Researcher: The target is the NTP pyrophosphohydrolase MazG putative catalytic core domain-containing protein.

Target sequence: MKLDITALQKEVYANKVAHHFNTTDTNFELLLMHGEMTELFHAILNKDQTNVQEEMADVAIYLLGLAEIMHVDLGQAIVDKLAIDEQRVYTADGRKHLKGQE

Starting nanobody, numbered sequentially: QVQLVESGGGLVQAGGSLRLSCAASGRTSNVGLVGWFRQAQGKEREFVATILWRGDSAYYTNSVKGRFTISRDDATNTVYLQMNSLKPEDTAIYYCAAMLRGNQRGAGDTLGWAYWGQGTQVTVSS

Predicted complex (target, then binder):
Amino acid sequence: MKLDITALQKEVYANKVAHHFNTTDTNFELLLMHGEMTELFHAILNKDQTNVQEEMADVAIYLLGLAEIMHVDLGQAIVDKLAIDEQRVYTADGRKHLKGQE
Amino acid sequence: QVQLVESGGGLVQAGGSLRLSCAASGRTSNVGLVGWFRQAQGKEREFVATILWRGDSAYYTNSVKGRFTISRDDATNTVYLQMNSLKPEDTAIYYCAAMLRGNQRGAGDTLGWAYWGQGTQVTVSS
Repeated sequence: MKLDITALQKEVYANKVAHHFNTTDTNFELLLMHGEMTELFHAILNKDQTNVQEEMADVAIYLLGLAEIMHVDLGQAIVDKLAIDEQRVYTADGRKHLKGQE
Repeated sequence: QVQLVESGGGLVQAGGSLRLSCAASGRTSNVGLVGWFRQAQGKEREFVATILWRGDSAYYTNSVKGRFTISRDDATNTVYLQMNSLKPEDTAIYYCAAMLRGNQRGAGDTLGWAYWGQGTQVTVSS
């Protein structure tokens, strides 16, 4: 199955609306996401692979919801950023530049 | 199955300071946030501040930013609210509350906070 990130972030948002979850306070959503990132960190340190999977999903779902709240098309943003990063090259001295700017 | 006990309230003159304490006990492993609400006479309970139960990140309502600091002591399972530069409008009963992990209601939505303390009175005289 291919996942549609744009559809997923809308689905996450629709679920928030349906359950009367927070859809307006972006700073509070970021706090909650930070909490799940802390839990992911501990799950990795404790080698708890089931919890790692769950915490990764939690972090991603918060990010998808935040993207919809902030009107960011996360899928397009990722595609655009990957295209930019693919065009970067590094010289032997470690400097970065775009392809064709040698 | 989380018990929250507040202390540290009292009477203070405007410009003064107080530190509130919230001792948490019981099954705290699923607690995500501990925070403070306040209720002035004749008003609804309003959100003040919260901190991650495991972590140092905090979140404040706008009217207390720069004056109040929330912190926690992991060794004693206690959350503190340091209240500086107190104003008469800070007069209220202050309640400690706990939000479980996975709750996604907004900070000010009291339905998202599963456990509450009994409250401690703070009175700021002019």

Modeller: Every effect on binding described here, like every structure, is computed rather than measured.

Researcher: What happens with the nanobody changes Leu33→Arg and Arg105→Glu together?

Modeller: They are expected to reduce affinity sharply, and the mutant cannot be placed reliably. In the reference, our starting design, Leu33 of CDR1 rests against the target's Phe28, Leu31 and Leu32, while Arg105 of CDR3 only grazes the target. A charge probably suits that hydrophobic patch poorly, though either change could be responsible.

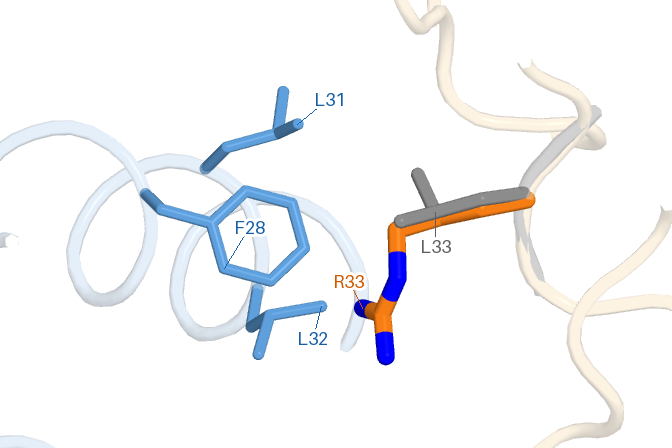
Leu33→Arg overlaid on the reference pose, with the old side chain gray, the new one orange and target Phe28, Leu31 and Leu32 blue. Each close-up shows one of several predicted models, with close polar atoms joined by dashes; the text counts only contacts that most of the models share.

Researcher: And Tyr59→Val with Arg105→Gly?

Modeller: That pair is predicted to be strongly deleterious, with no dependable binding mode. Tyr59 in CDR2 hydrogen-bonds to target Asp25 and lies against Asn27 and Phe28. Valine may be too short to cover them, but glycine could also unsettle CDR3.

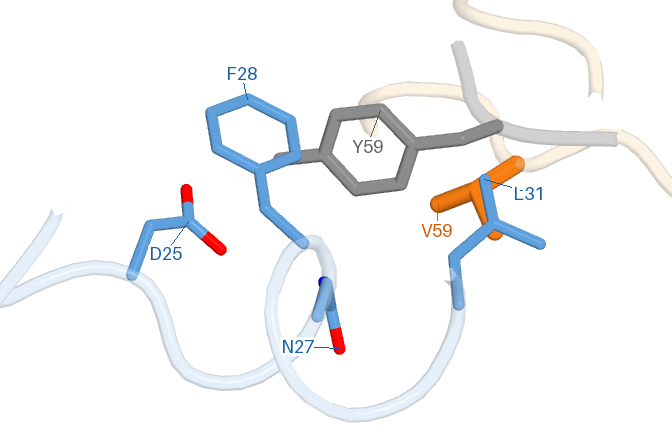
Tyr59→Val beside target Asp25, Asn27, Phe28 and Leu31.

Researcher: What about Leu52→Gln plus Arg101→Gly?

Modeller: Predicted affinity falls steeply, and the pose is uncertain. Leu52 in CDR2 covers target Leu31, His34 and Gly35, while Arg101 in CDR3 forms salt bridges with target Glu36, Glu39 and Glu55. Losing either the hydrophobic contact or the charge pairing could explain it.

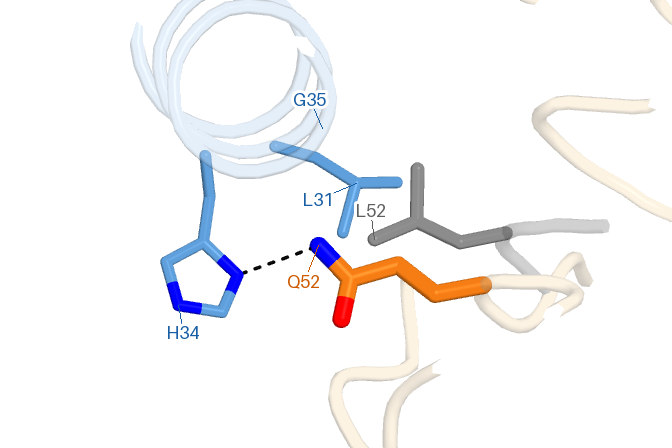
Leu52→Gln beside target Leu31, His34 and Gly35.

Researcher: Leu33→His alone?

Modeller: It is predicted to be neutral. Histidine keeps target Phe28 but loses Leu31 and Leu32, and the nanobody's Met99 also slips off Phe28. The contacts don't explain why this costs so little.

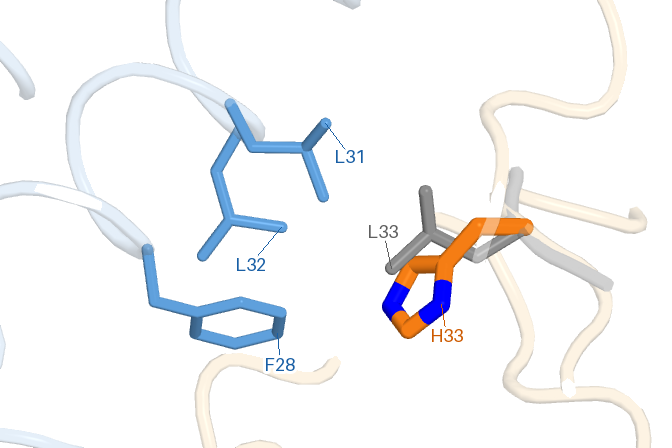
Leu33→His beside target Phe28, Leu31 and Leu32.

Researcher: How does Arg105→Trp fare?

Modeller: Affinity is expected to stay about the same. Arginine skims the target's loop from His19 to Asn22, whereas tryptophan settles against Phe21, and the nanobody's Gly102 gains a backbone hydrogen bond to target Glu36. The positive charge here appears dispensable.

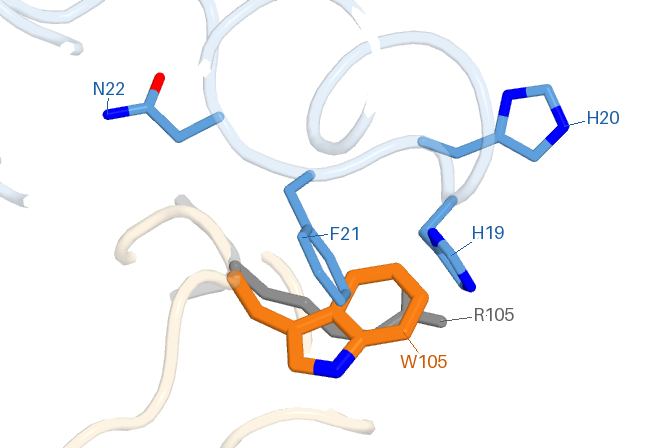
Arg105→Trp beside target His19, His20, Phe21 and Asn22.

Researcher: And Tyr59→Phe?

Modeller: This is predicted to be neutral. The hydrogen bond to target Asp25 disappears, but the ring still lies against Asp25, Asn27 and Phe28, suggesting that it matters more than the hydroxyl.

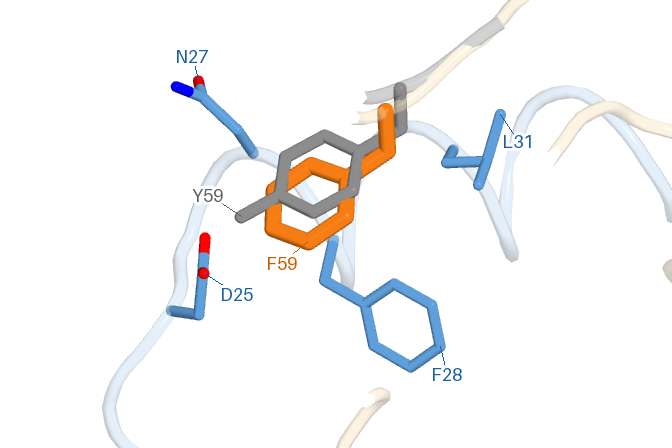
Tyr59→Phe beside target Asp25, Asn27, Phe28 and Leu31.

Researcher: What does Arg54→Tyr do?

Modeller: It is expected to reduce affinity. Arg54 in CDR2 forms a salt bridge with target Glu39 and leans on His42. Tyrosine only brushes Thr38 and Glu39, so this acidic stretch seems to prefer a long, positive side chain.

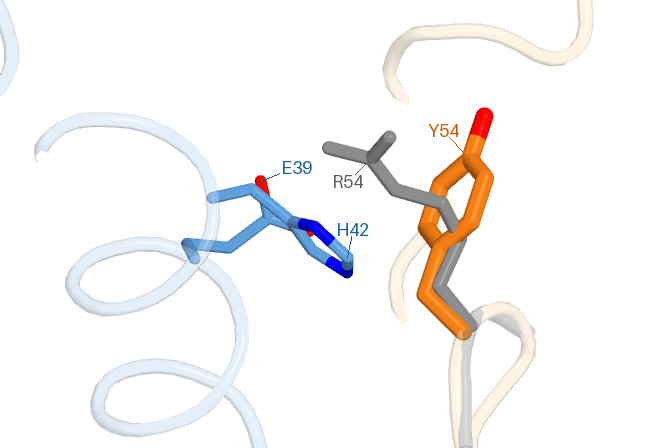
Arg54→Tyr beside target Glu39 and His42.

Researcher: Gln104→Ile, in CDR3?

Modeller: The change is predicted to be deleterious. Isoleucine keeps the backbone hydrogen bond with target Asn22 and picks up Leu32, but gives up glutamine's hydrogen bond to Lys16 and its contacts with Phe21 and Tyr62. Reach and a polar tip both plausibly count.

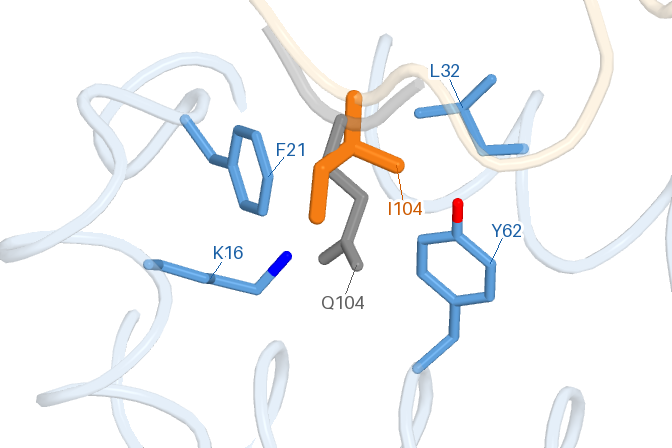
Gln104→Ile beside target Lys16, Phe21, Leu32 and Tyr62.

Researcher: Ser57→Met, in CDR2?

Modeller: It is expected to enhance affinity, and this mutant becomes the reference. Serine hydrogen-bonds to target His34, whereas methionine lies across both His34 and Leu31. Covering more of the hydrophobic patch apparently outweighs the lost bond.

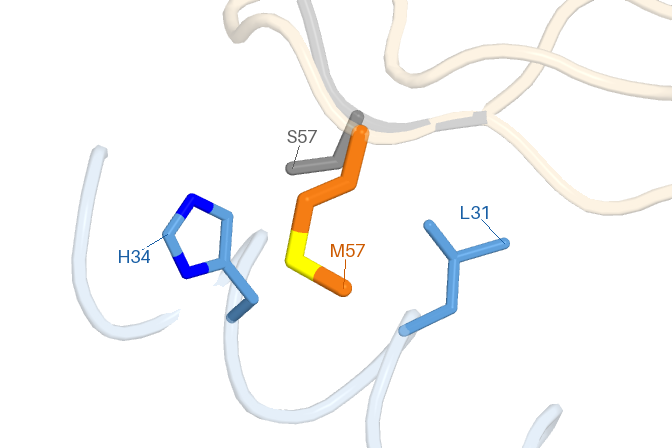
Ser57→Met beside target Leu31 and His34.

Researcher: What about Asp109→Leu?

Modeller: A large loss of affinity is predicted, with no trustworthy pose. Asp109 in CDR3 has only a glancing contact with target His20, which doesn't explain the result. It may help shape its own loop.

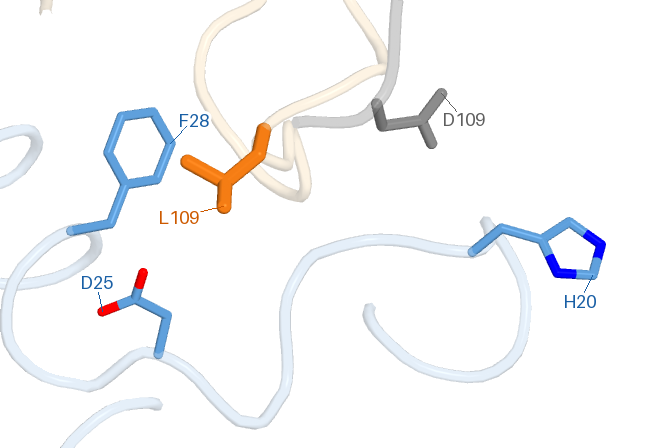
Asp109→Leu overlaid on the reference pose, near target His20, Asp25 and Phe28.

Researcher: Thr50→Glu in CDR2, together with Gly106→Lys in CDR3?

Modeller: They are predicted to be strongly deleterious. Both original residues hardly meet the target. Glutamate now presses against its Phe28 and Leu31, and lysine contacts its Asn22 and hydrogen-bonds to Thr24. The nanobody's Gln104 gains target Leu32, but Leu33 loses it, and Tyr59 loses Phe28. Charge against the hydrophobic patch or crowding by lysine could be the cause.

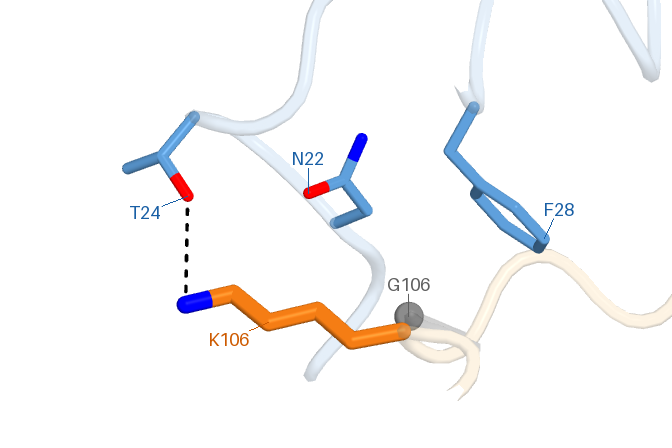
Gly106→Lys beside target Asn22, Thr24 and Phe28.

Researcher: And Ala107→Pro, in CDR3?

Modeller: This is predicted to be beneficial and joins Met57 in the reference. Proline sits against target Phe28 as alanine does, and the nanobody's Gln104 adds a contact with target Leu32. The ring may hold the loop in a favorable shape.

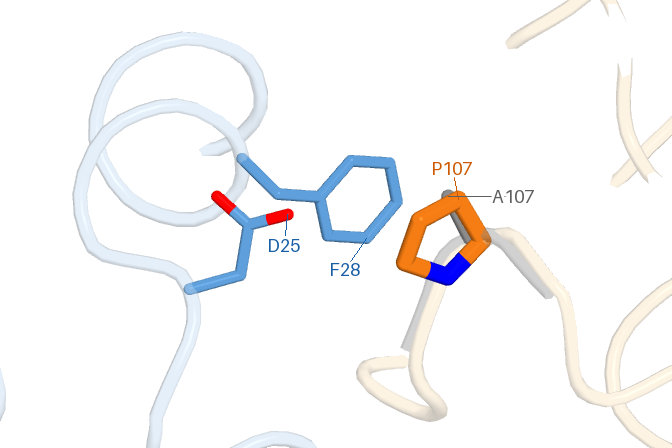
Ala107→Pro beside target Asp25 and Phe28.

Researcher: Ala58→Leu in CDR2, with Asp109→Tyr?

Modeller: The pair is expected to reduce affinity greatly, leaving the pose unresolved. The original residues merely graze target Leu31 and His20, respectively. Given the Asp109→Leu result, losing aspartate is a plausible cause, although Leu58 may contribute.

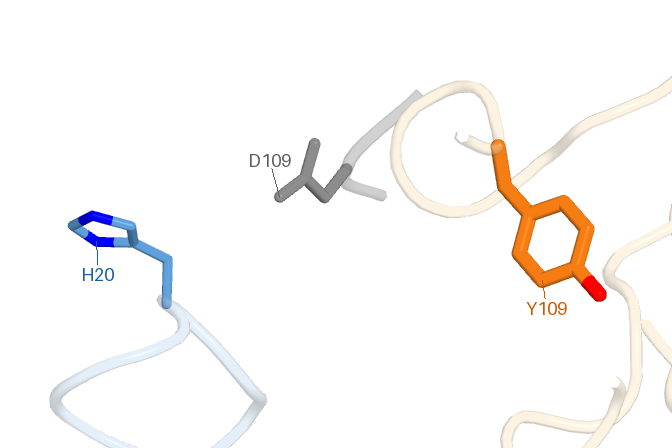
Asp109→Tyr overlaid on the reference pose, near target His20.

Researcher: What about Gly102→Leu and Asn103→Gln, both in CDR3?

Modeller: Together they are expected to enhance affinity, and both enter the reference. Glycine has no steady contact, whereas leucine nestles against target Glu36 and Asp58. Position 103 stays peripheral, brushing target Phe21 and Leu32 instead of Leu32 and Tyr62. The nanobody's Arg101 loses its salt bridge to target Glu39. Leucine may fill unused space, but neither change can be credited alone.

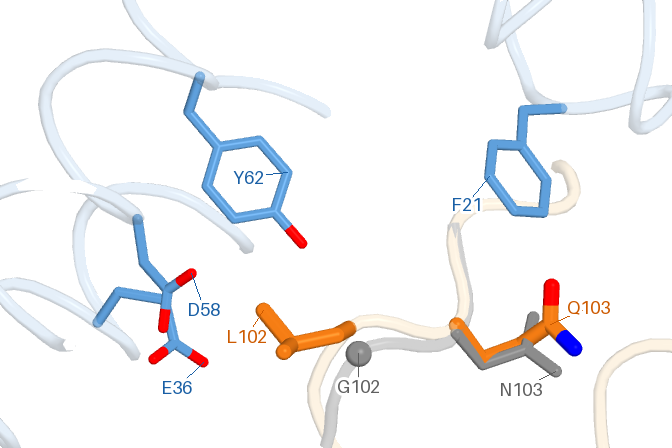
Gly102→Leu and Asn103→Gln beside target Phe21, Glu36, Asp58 and Tyr62.

Researcher: Ala58→Thr on the nanobody?

Modeller: No appreciable shift in affinity is expected, so alanine stays. Both residues just skim target Leu31, suggesting that this edge position tolerates a modest increase in size.

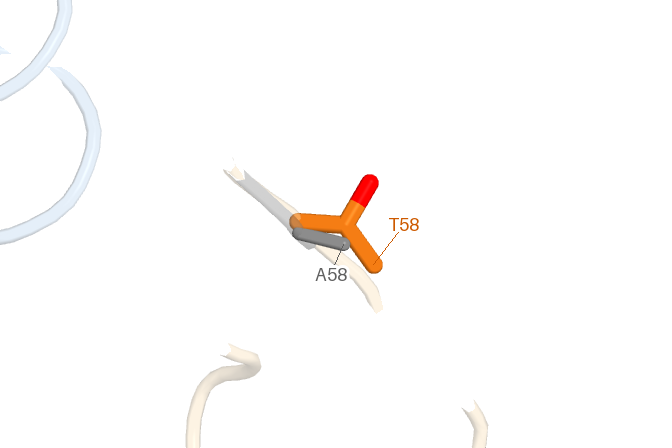
Ala58→Thr, with no target residue close enough to be drawn.

Researcher: And Tyr59→Leu?

Modeller: It is predicted to be deleterious. Leucine keeps target Asn27 and Phe28 and gains Leu31, but loses Asp25 entirely. Since phenylalanine is tolerated, the aromatic ring's shape and reach are probably what is missing.

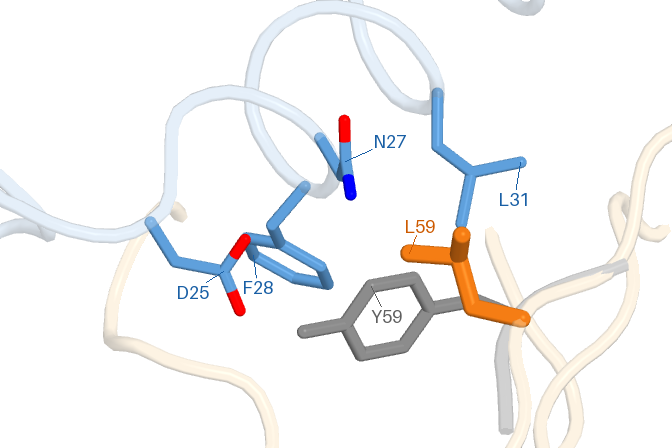
Tyr59→Leu beside target Asp25, Asn27, Phe28 and Leu31.

Researcher: Leu102→Phe?

Modeller: It is expected to reduce affinity, so leucine stays. Phenylalanine gives up the contacts with target Glu36 and Asp58 and only grazes Phe21. The larger, rigid ring may not fit where leucine does.

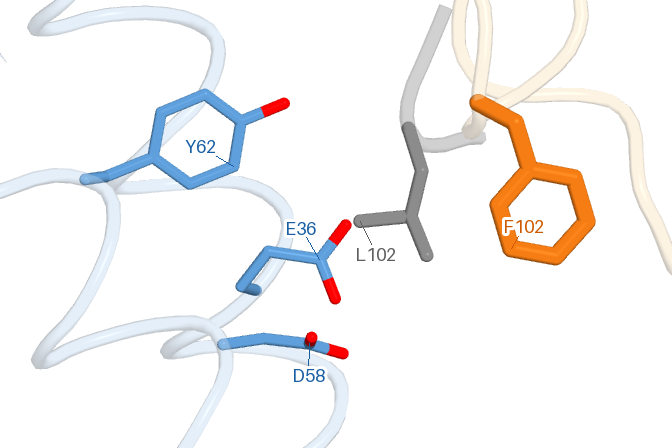
Leu102→Phe beside target Glu36, Asp58 and Tyr62.

Researcher: Which design comes out best overall?

Modeller: The one carrying Ser57→Met, Gly102→Leu, Asn103→Gln and Ala107→Pro. It is predicted to bind far better than the start, with a confidently modelled interface.

Final sequence: QVQLVESGGGLVQAGGSLRLSCAASGRTSNVGLVGWFRQAQGKEREFVATILWRGDMAYYTNSVKGRFTISRDDATNTVYLQMNSLKPEDTAIYYCAAMLRLQQRGPGDTLGWAYWGQGTQVTVSS

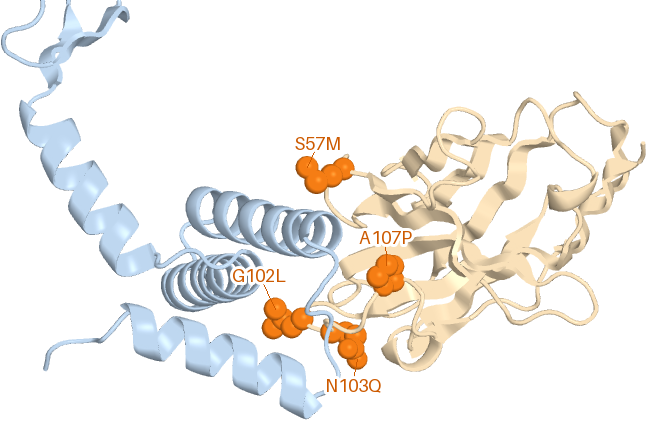
The final complex, with the target pale blue, the nanobody pale orange and side chains that differ from the start as orange spheres.

Researcher: What does this target want from a binder?

Modeller: The predictions favor largely nonpolar cover over the target's helical patch of Phe28, Leu31 and Leu32, extending to His34. The nanobody supplies it through Leu33, Leu52, Met57, Met99, Pro107 and an aromatic ring at 59, with histidine tolerated at 33.

Around that patch, they favor positive side chains facing the target's acidic residues: Arg54 for Glu39, and Arg101 for Glu36 and Glu55. In CDR3, they favor a long, polar Gln104 reaching target Lys16, and leucine at 102, introduced alongside Gln103.

They argue against aliphatic replacements at 59 or 104, an aromatic ring at 54 or 102, and bulky hydrophobic residues in place of Asp109, despite its scant contact. New charges against the hydrophobic patch also look best avoided, though that evidence comes only from paired changes.